A tryptophan on a strand is the most distinctive residue of this site: a broad aromatic surface with charged residues and a proline-containing loop nearby. It belongs to a virion protein, the target here, and the binder is an antibody variable region with a heavy and a light chain. Every structure and binding outcome described below is computed, not measured in a laboratory.

Target, virion protein: MVELGYFSKTWVVDVTAASDVFANPGNGQTFMLRADRKIHIARSVDNNAEATTGDCLLLADEPASFAMEVGGSIAFILADGETDGKIFITQVN

Starting antibody, heavy and light chains: VH: QVQLQESGPGLVKPSQTLSLSCTVSGGSIDDDDYVWSWIRQYPGKGLEWIGYILANGVTAYNPSLKSRITISQHTSENQFSLKLNSVTVADTAVYYCARGDYQYYFSGGDMIWGQGTMVTVSS VL: QSVLTQPPSASGSPGQSVTISCTGTSSDKRRIRRVSWYQHHPGKAPKLIISEDNKRPSGVPDRFSGSKSGNTASLTVSGLQAEDEAEYYCSSRVSNRELVFGGGTKLTVL

Computed backbone of the complex, before any changes:
Amino acid sequence: MVELGYFSKTWVVDVTAASDVFANPGNGQTFMLRADRKIHIARSVDNNAEATTGDCLLLADEPASFAMEVGGSIAFILADGETDGKIFITQVN
Amino acid sequence: QVQLQESGPGLVKPSQTLSLSCTVSGGSIDDDDYVWSWIRQYPGKGLEWIGYILANGVTAYNPSLKSRITISQHTSENQFSLKLNSVTVADTAVYYCARGDYQYYFSGGDMIWGQGTMVTVSS
Amino acid sequence: QSVLTQPPSASGSPGQSVTISCTGTSSDKRRIRRVSWYQHHPGKAPKLIISEDNKRPSGVPDRFSGSKSGNTASLTVSGLQAEDEAEYYCSSRVSNRELVFGGGTKLTVL
């Protein structure tokens, strides 16, 4: 369930068949993401997160909230059979 | 308008550490929309990205240089710095600092560059 | 070798058009994203002339245009003028943490 809060910024990054990351760029610690593809995600306390197709699955266009501490990251990779897409990451205050 | 200016010694001896600073004016290195980057250009050759630092101090480095690089922020001076350890003559280059967008999809201007500073590695 | 491959030189006469290519590696893990083009006159900072494959920043003449098809980006300079003589670099991210540049193309106006 997405809790309503103050949405301050949105970053848009690519998601592909290769694992990639979004690192927390500032001091926000609560984020909401939405992908336009089915993806897998993994979170890490550092900026070296890696995602595999065995990690948590998120469906296309379903928002998910997550915490990411300063220095932390979230990794992502396309689910099998998906084409390249985008992830929209919003800081929630 | 944001401006960036490199500073540091122009001559460094082999095996020493190259140290450069970048002073930012007209903007803040605490702005988390941006990455604060170092790039170099070899004499008569192309550009090589060295790495960046984010507003909160998180770094990303060129894998080929990663073991020798330290990029740091000095928030009170609105500066960020580059240290490159164990230099050789192959590290002779013009060094640029630059501001880039953190998210590349919505970039309206990919980089704002400093003027560059020549660093020669020589005995 | 550079992840982005450019011809080392290009040339044209005043008034002609020249196209400079920038081709990324075929690796799925390091596929290029949106491409930017920089114009670099010696002794000055590089200047952004094309962003997001084909967008021209304010103040850049409309004789500069960009395109991208598949793994190859192109910069076209039409109506060549003497001041267009410079080095031209493409750049792209290959991940959210890695930026790469092409080797550069020296454009000579004959």

Residues are numbered sequentially along each chain, not by an antibody scheme. The tryptophan is target W11. The site also offers a lysine, K9; a loop containing N24, P25 and G26; the acids D14, D20 and D84; hydrophobic V12, V21 and F22; and a second loop around N47. Each variant is built on the baseline, the best design so far, which at first is the starting antibody.

With heavy-chain S107Y/light-chain R34Y, the variant is predicted to rank alongside the baseline. In CDR-H3, S107 has no steady contact, whereas Y107 packs against target V12 and hydrogen-bonds to its backbone. In CDR-L1, R34 only grazes target D14, while Y34 hydrogen-bonds to target K86. Heavy-chain Y105 loses its packing on V12 and K86, which may offset the gains. The baseline stands.

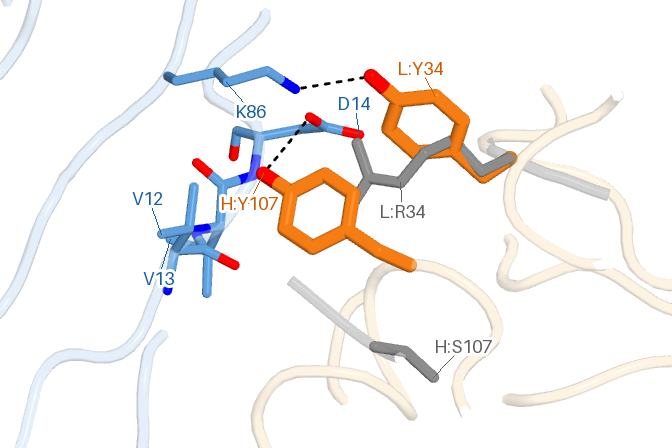
Heavy-chain S107Y and light-chain R34Y near target V12, D14 and K86, with old side chains gray, new ones orange, target residues blue, and the old binder laid onto the new pose. In every panel, a dashed line is a polar contact in that particular model; the text counts only contacts that most of the models share.

Here is what light-chain S95H/R97S is predicted to do: it lowers affinity. Both substitutions are in CDR-L3. R97 packs on target V21 and hydrogen-bonds to the backbone of target N47; S97 does neither, perhaps because serine is so much smaller. S95 lightly touches target D20, and H95 lightly touches target E50. The baseline is kept.

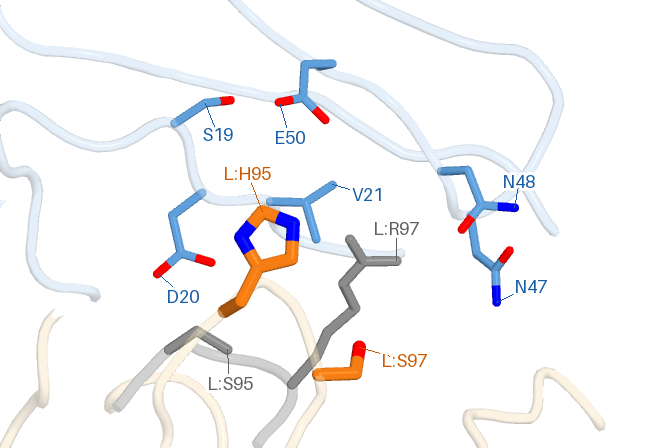
Light-chain S95H and R97S near target D20, V21, N47 and E50.

Status of heavy-chain Y102Q/light-chain R31F: predicted affinity is diminished versus the baseline. In CDR-H3, Y102 packs on target F22 and P25 and hydrogen-bonds to the backbone of A23; Q102 packs on W11 instead. In CDR-L1, R31 forms a salt bridge with target D84, which uncharged F31 cannot. Either loss may matter, and the pair does not separate them. The variant is dropped.

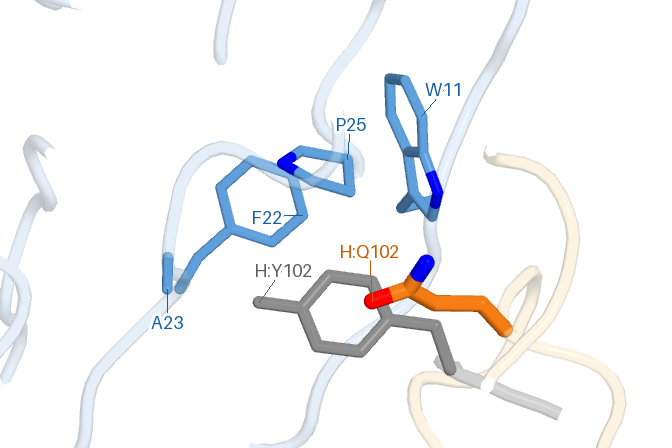
Heavy-chain Y102Q near target W11, F22, A23 and P25.

Should the binder carry heavy-chain D32Y/A55L, its affinity is predicted to fall. In CDR-H1, D32 forms a salt bridge with target K9 and packs on P25 and G26. Y32 packs on K9 and W11, but has no negative charge to pair with the lysine, a likely cost. In CDR-H2, A55 and L55 alike make only slight contact with P25. The baseline is unchanged.

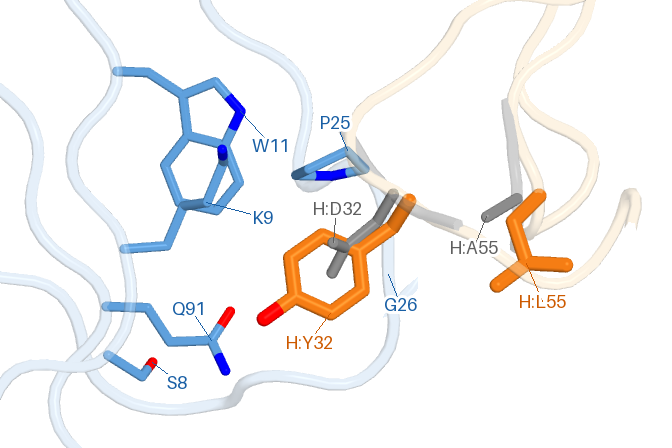
Heavy-chain D32Y and A55L near target K9, W11, P25 and G26.

Heavy-chain N56Q/Y104H with light-chain K29Q is likely a far poorer binder than the baseline, by prediction. In CDR-H2, N56 hydrogen-bonds to the backbone of target N24 and G26, shares a backbone-to-backbone bond with P25, and packs on P25, G26 and V70. Y104, in CDR-H3, and K29, in CDR-L1, touch the target only lightly. The variant's modelled pose is too uncertain to read contacts from, so the cause stays open. It is not carried forward.

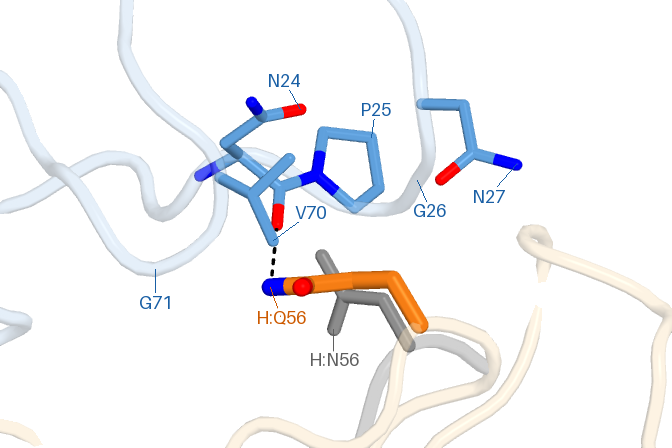
Heavy-chain N56Q near target N24, P25, G26 and V70.

The effect of heavy-chain Y105W/light-chain R34Y on binding is predicted to be favorable. In CDR-H3, Y105 packs on target V12 and K86, yet W105 has no steady contact. In CDR-L1, Y34 brushes K86 where R34 brushed D14. Heavy-chain F106 now packs on W11 and V58 on G71, while N56 loses its backbone bond with P25. These mixed changes do not explain the gain, and the pair leaves credit undivided. This variant becomes the baseline.

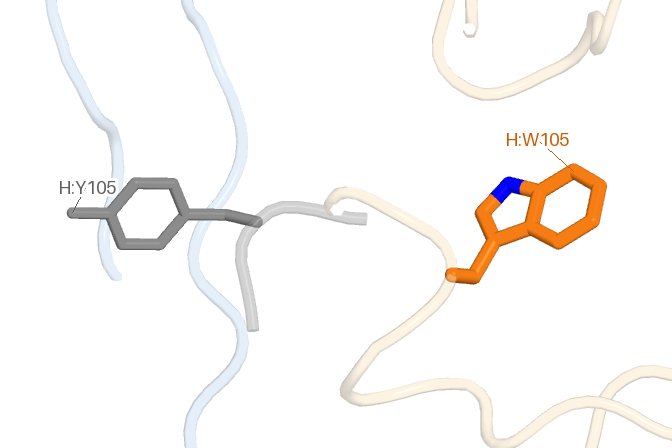
Heavy-chain Y105W, with the old binder laid onto the new pose and no target residue close enough to draw.

With heavy-chain D32F/F106I and light-chain R33Y, the variant is predicted to rank below the baseline. In CDR-H1, D32 pairs with target K9; F32 packs on P25, G26 and N27 instead. In CDR-H3, I106 packs on W11, V13 and F22, as F106 does. In CDR-L1, R33 forms salt bridges with D14 and D20, but Y33 merely packs on T16. Lost charge pairing is the likeliest reason. The baseline stays.

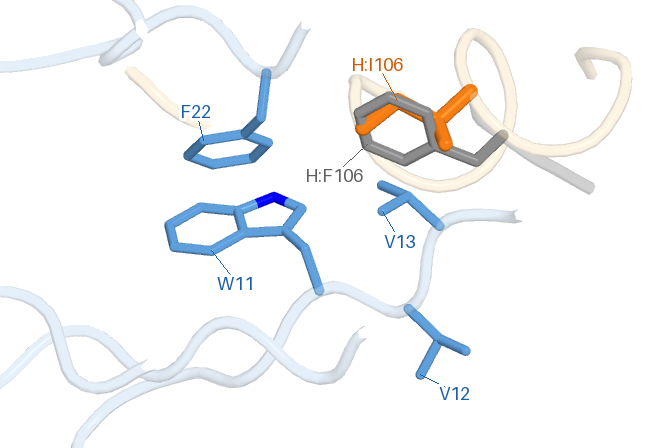
Heavy-chain F106I near target W11, V12, V13 and F22.

Here is what heavy-chain Y102H/light-chain N96H is predicted to do: it lowers affinity by a large margin. H102 keeps Y102's packing on target F22 and P25 but loses W11 and the hydrogen bond to A23's backbone. In CDR-L3, N96 bonds to D20 through both backbone and side chain, and its side chain reaches V21's backbone; H96 only packs on V21. The lost polar contacts probably contribute. The variant is set aside.

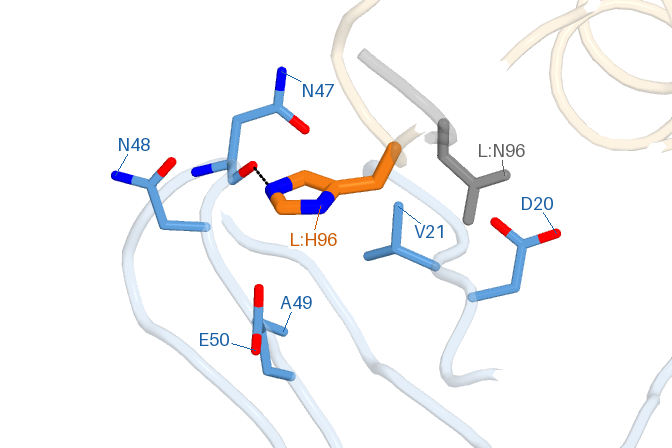
Light-chain N96H near target D20, V21 and N47, with the old binder laid onto the new pose.

Status of heavy-chain D33P with light-chain R33Y/N96A: predicted affinity is far below the baseline's. In CDR-H1, D33 forms a salt bridge with target K9, which uncharged P33 only grazes. In CDR-L1, Y33 packs on D14 without R33's salt bridges to D14 and D20. In CDR-L3, A96 keeps the backbone's hydrogen bond to D20 but has no polar side chain to make the others. Several losses coincide, so none can be singled out. The baseline remains.

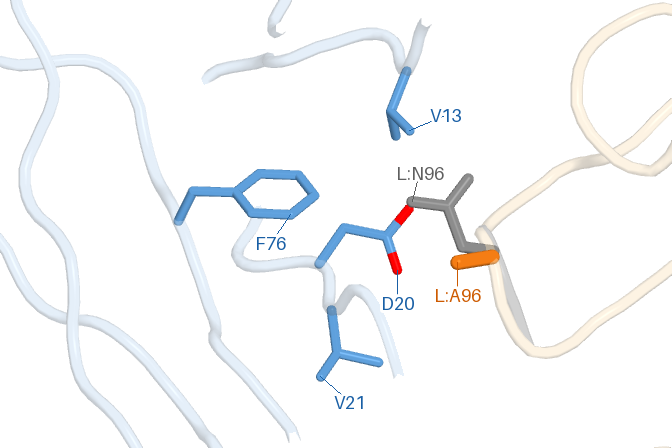
Light-chain N96A near target D20 and V21.

Should the binder carry heavy-chain L54I/T59Q, its affinity is predicted to fall sharply. Both residues are in CDR-H2. I54 packs on target P25 just as L54 does, and position 59 keeps its hydrogen bond to N47, made by the binder's backbone with either side chain. The contacts therefore offer no explanation. The baseline holds.

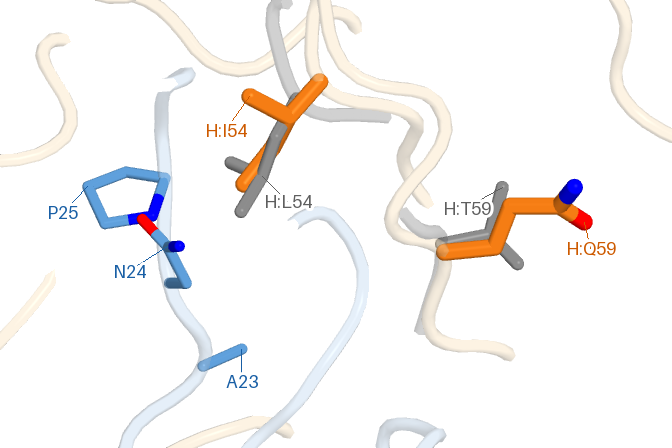
Heavy-chain L54I and T59Q near target A23, N24 and P25.

Heavy-chain Y102F/F106Y is likely a poorer binder than the baseline, by prediction. Both are in CDR-H3. F102 preserves the packing on target W11, F22 and P25 but, without a hydroxyl, loses the hydrogen bond to A23's backbone. Y106 makes a bond to that backbone but no longer packs on W11. The exchange appears to be a poor one. The variant is not adopted.

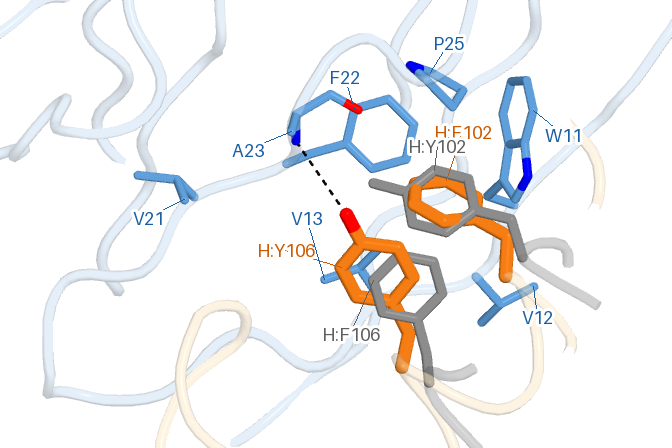
Heavy-chain Y102F and F106Y near target W11, F22, A23 and P25.

The effect of heavy-chain Y102V/light-chain Y34Q on binding is predicted to be strongly detrimental. V102 still packs on target F22 and P25, but loses W11 and the bond to A23's backbone. Neighboring F106 loses its packing on W11, V13 and F22. In CDR-L1, Q34 grazes D14, T16 and D20 where Y34 grazed K86. Valine's small, nonaromatic side chain probably fills this site poorly. The baseline is retained.

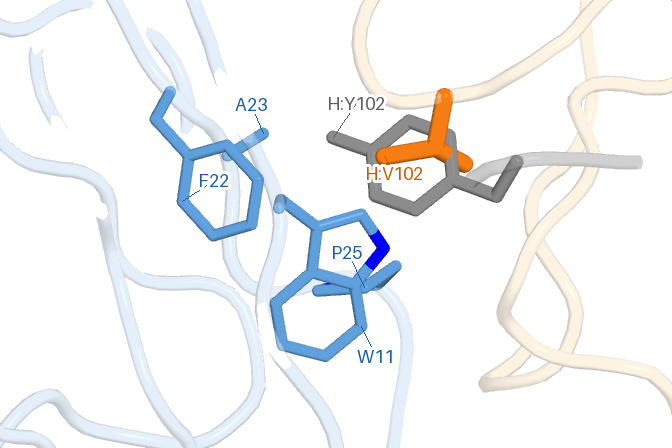
Heavy-chain Y102V near target W11, F22, A23 and P25.

With heavy-chain G100S/light-chain K29I, the variant is predicted to rank above the baseline. Neither position, in CDR-H3 and CDR-L1 respectively, has a steady target contact before or after. Elsewhere, heavy-chain Q103 gains a hydrogen bond to T10's backbone and light-chain N96 one to D14's, while heavy-chain D32 loses its salt bridge with K9. Any benefit is indirect, and its source is unresolved. This variant is the new baseline.

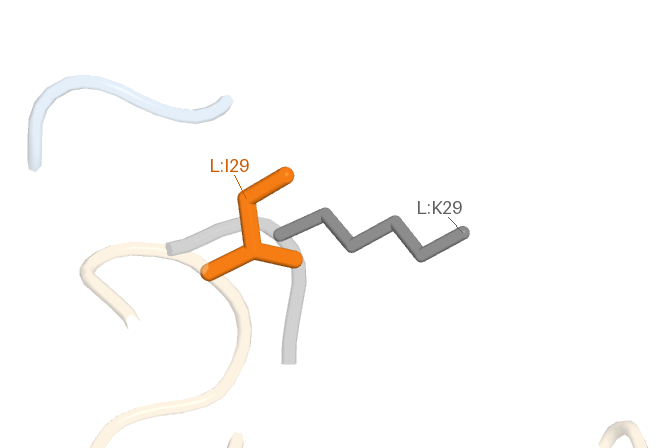
Light-chain K29I, with no target residue close enough to draw.

Here is what heavy-chain S107Y/D110Q is predicted to do: it lowers affinity. Both are in CDR-H3. Y107 packs on target V12 and hydrogen-bonds to its backbone, while position 110 has no steady contact with either residue. Light-chain N96 loses its bond to D14's backbone, which may offset the gain. The baseline stays.

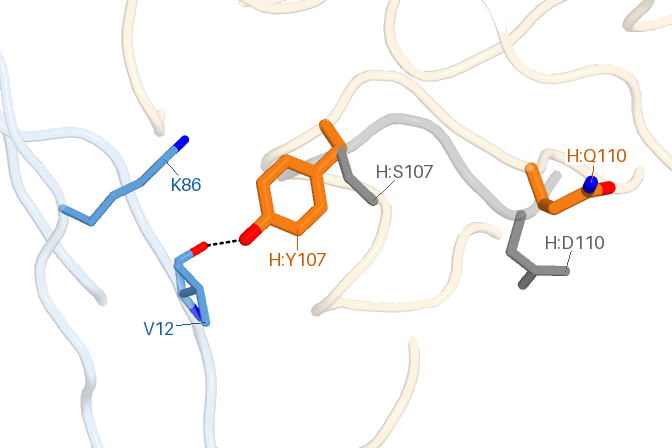
Heavy-chain S107Y and D110Q near target V12 and K86.

Status of heavy-chain D30S/S107Y/D110Q: predicted affinity is diminished versus the baseline. Y107 packs on target V12, this time without the hydrogen bond. Position 30, in CDR-H1, and position 110 lack steady contacts throughout. Heavy-chain Q103 loses its bond to T10's backbone, a possible contributor. The variant is left behind.

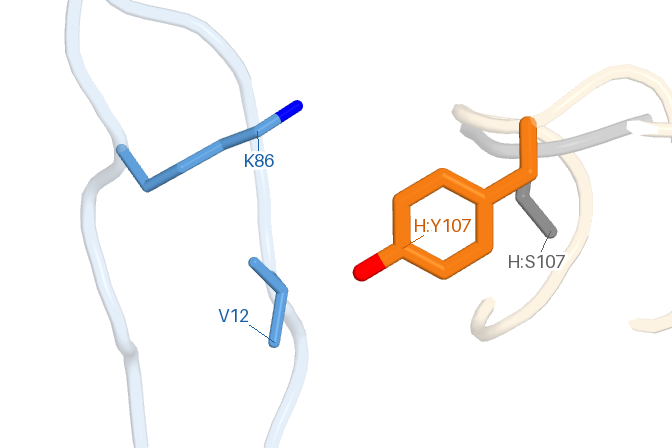
Heavy-chain S107Y near target V12 and K86.

Should the binder carry heavy-chain D101A/S107Y, its affinity is predicted to fall. Y107 hydrogen-bonds to V12's backbone; position 101, also in CDR-H3, has no steady contact before or after. Heavy-chain D32 regains its salt bridge with K9, though Q103 loses T10. The contacts do not account for the decline. The baseline is unchanged.

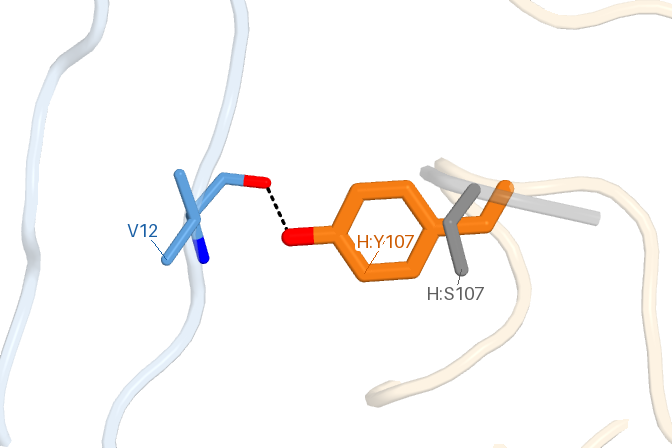
Heavy-chain S107Y near target V12.

Light-chain R31K/N96H is likely a far poorer binder than the baseline, by prediction. In CDR-L1, K31 keeps the positive charge but not R31's salt bridge with target D84. In CDR-L3, H96 packs on D20 and V21 but loses N96's hydrogen bonds to D20 and to D14's backbone. Those losses probably outweigh a regained heavy-chain D32 salt bridge with K9. The baseline stands.

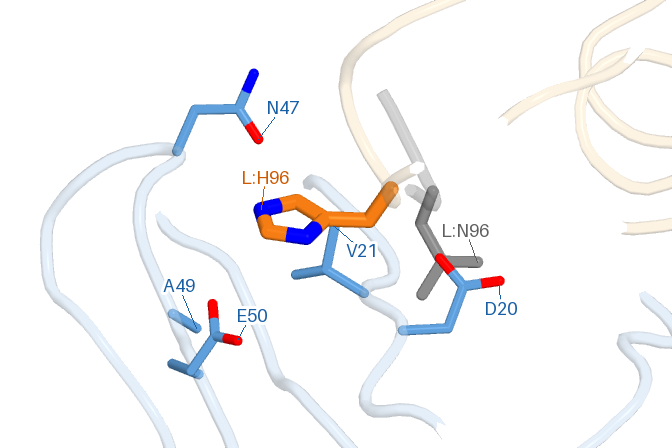
Light-chain N96H near target D20, V21 and N47, with the old binder laid onto the new pose.

The effect of heavy-chain S107Y with light-chain D53N/R93K on binding is predicted to be favorable. Y107 again packs on target V12 and bonds to its backbone. Positions 53, in CDR-L2, and 93, in CDR-L3, have no steady contacts before or after. Heavy-chain Y52 gains a hydrogen bond to N47, and N56 regains its backbone bond with P25. Since S107Y did not help in other company, it cannot take the credit alone. This variant becomes the baseline.

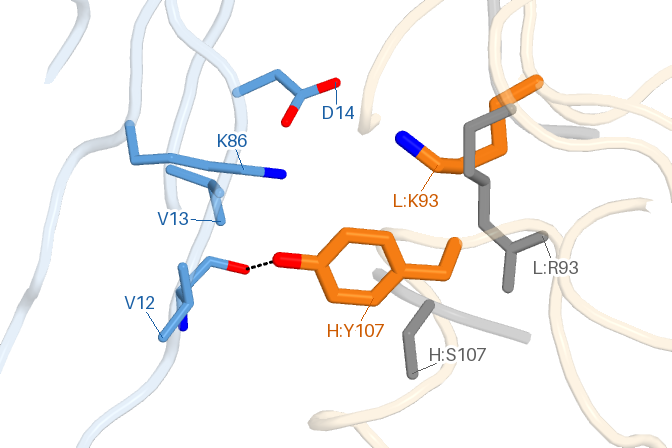
Heavy-chain S107Y and light-chain R93K near target V12, D14 and K86.

That variant is the overall best, predicted to bind far better than the starting antibody. It carries heavy-chain G100S/Y105W/S107Y and light-chain K29I/R34Y/D53N/R93K.

Final antibody, heavy and light chains: VH: QVQLQESGPGLVKPSQTLSLSCTVSGGSIDDDDYVWSWIRQYPGKGLEWIGYILANGVTAYNPSLKSRITISQHTSENQFSLKLNSVTVADTAVYYCARSDYQYWFYGGDMIWGQGTMVTVSS VL: QSVLTQPPSASGSPGQSVTISCTGTSSDIRRIRYVSWYQHHPGKAPKLIISENNKRPSGVPDRFSGSKSGNTASLTVSGLQAEDEAEYYCSSKVSNRELVFGGGTKLTVL

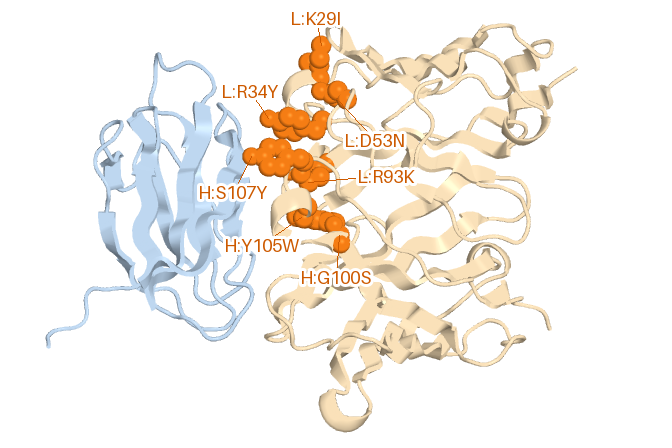
The whole final complex, target pale blue and binder pale orange, with side chains that differ from the start as orange spheres.

What this target wants, so far as the predictions favor anything, is an aromatic and polar heavy chain beside a polar and basic light chain. Heavy-chain position 102 favors tyrosine, which combines packing on W11, F22 and P25 with a hydrogen bond to A23's backbone; glutamine, histidine, phenylalanine and valine all came with losses, though always alongside other substitutions. Phenylalanine at 106 complements it. Heavy-chain N56 suits the backbone-rich loop at N24 to G26, and L54 and T59 are best left alone, even though contacts do not say why. An acid at heavy-chain 33 pairs with K9; one at 32 also seems preferable to an aromatic, although the final design lacks that second salt bridge.

On the light chain, N96 is the residue to protect, since its hydrogen bonds to D20 and V21's backbone vanish with histidine. Arginines at 31, 33 and 97 suit the acids and the N47 loop. Avoid trading these charged or hydrogen-bonding side chains for neutral or smaller ones. Treat heavy-chain Y107 as dependent on its partners, and expect some gains from positions that never touch the target.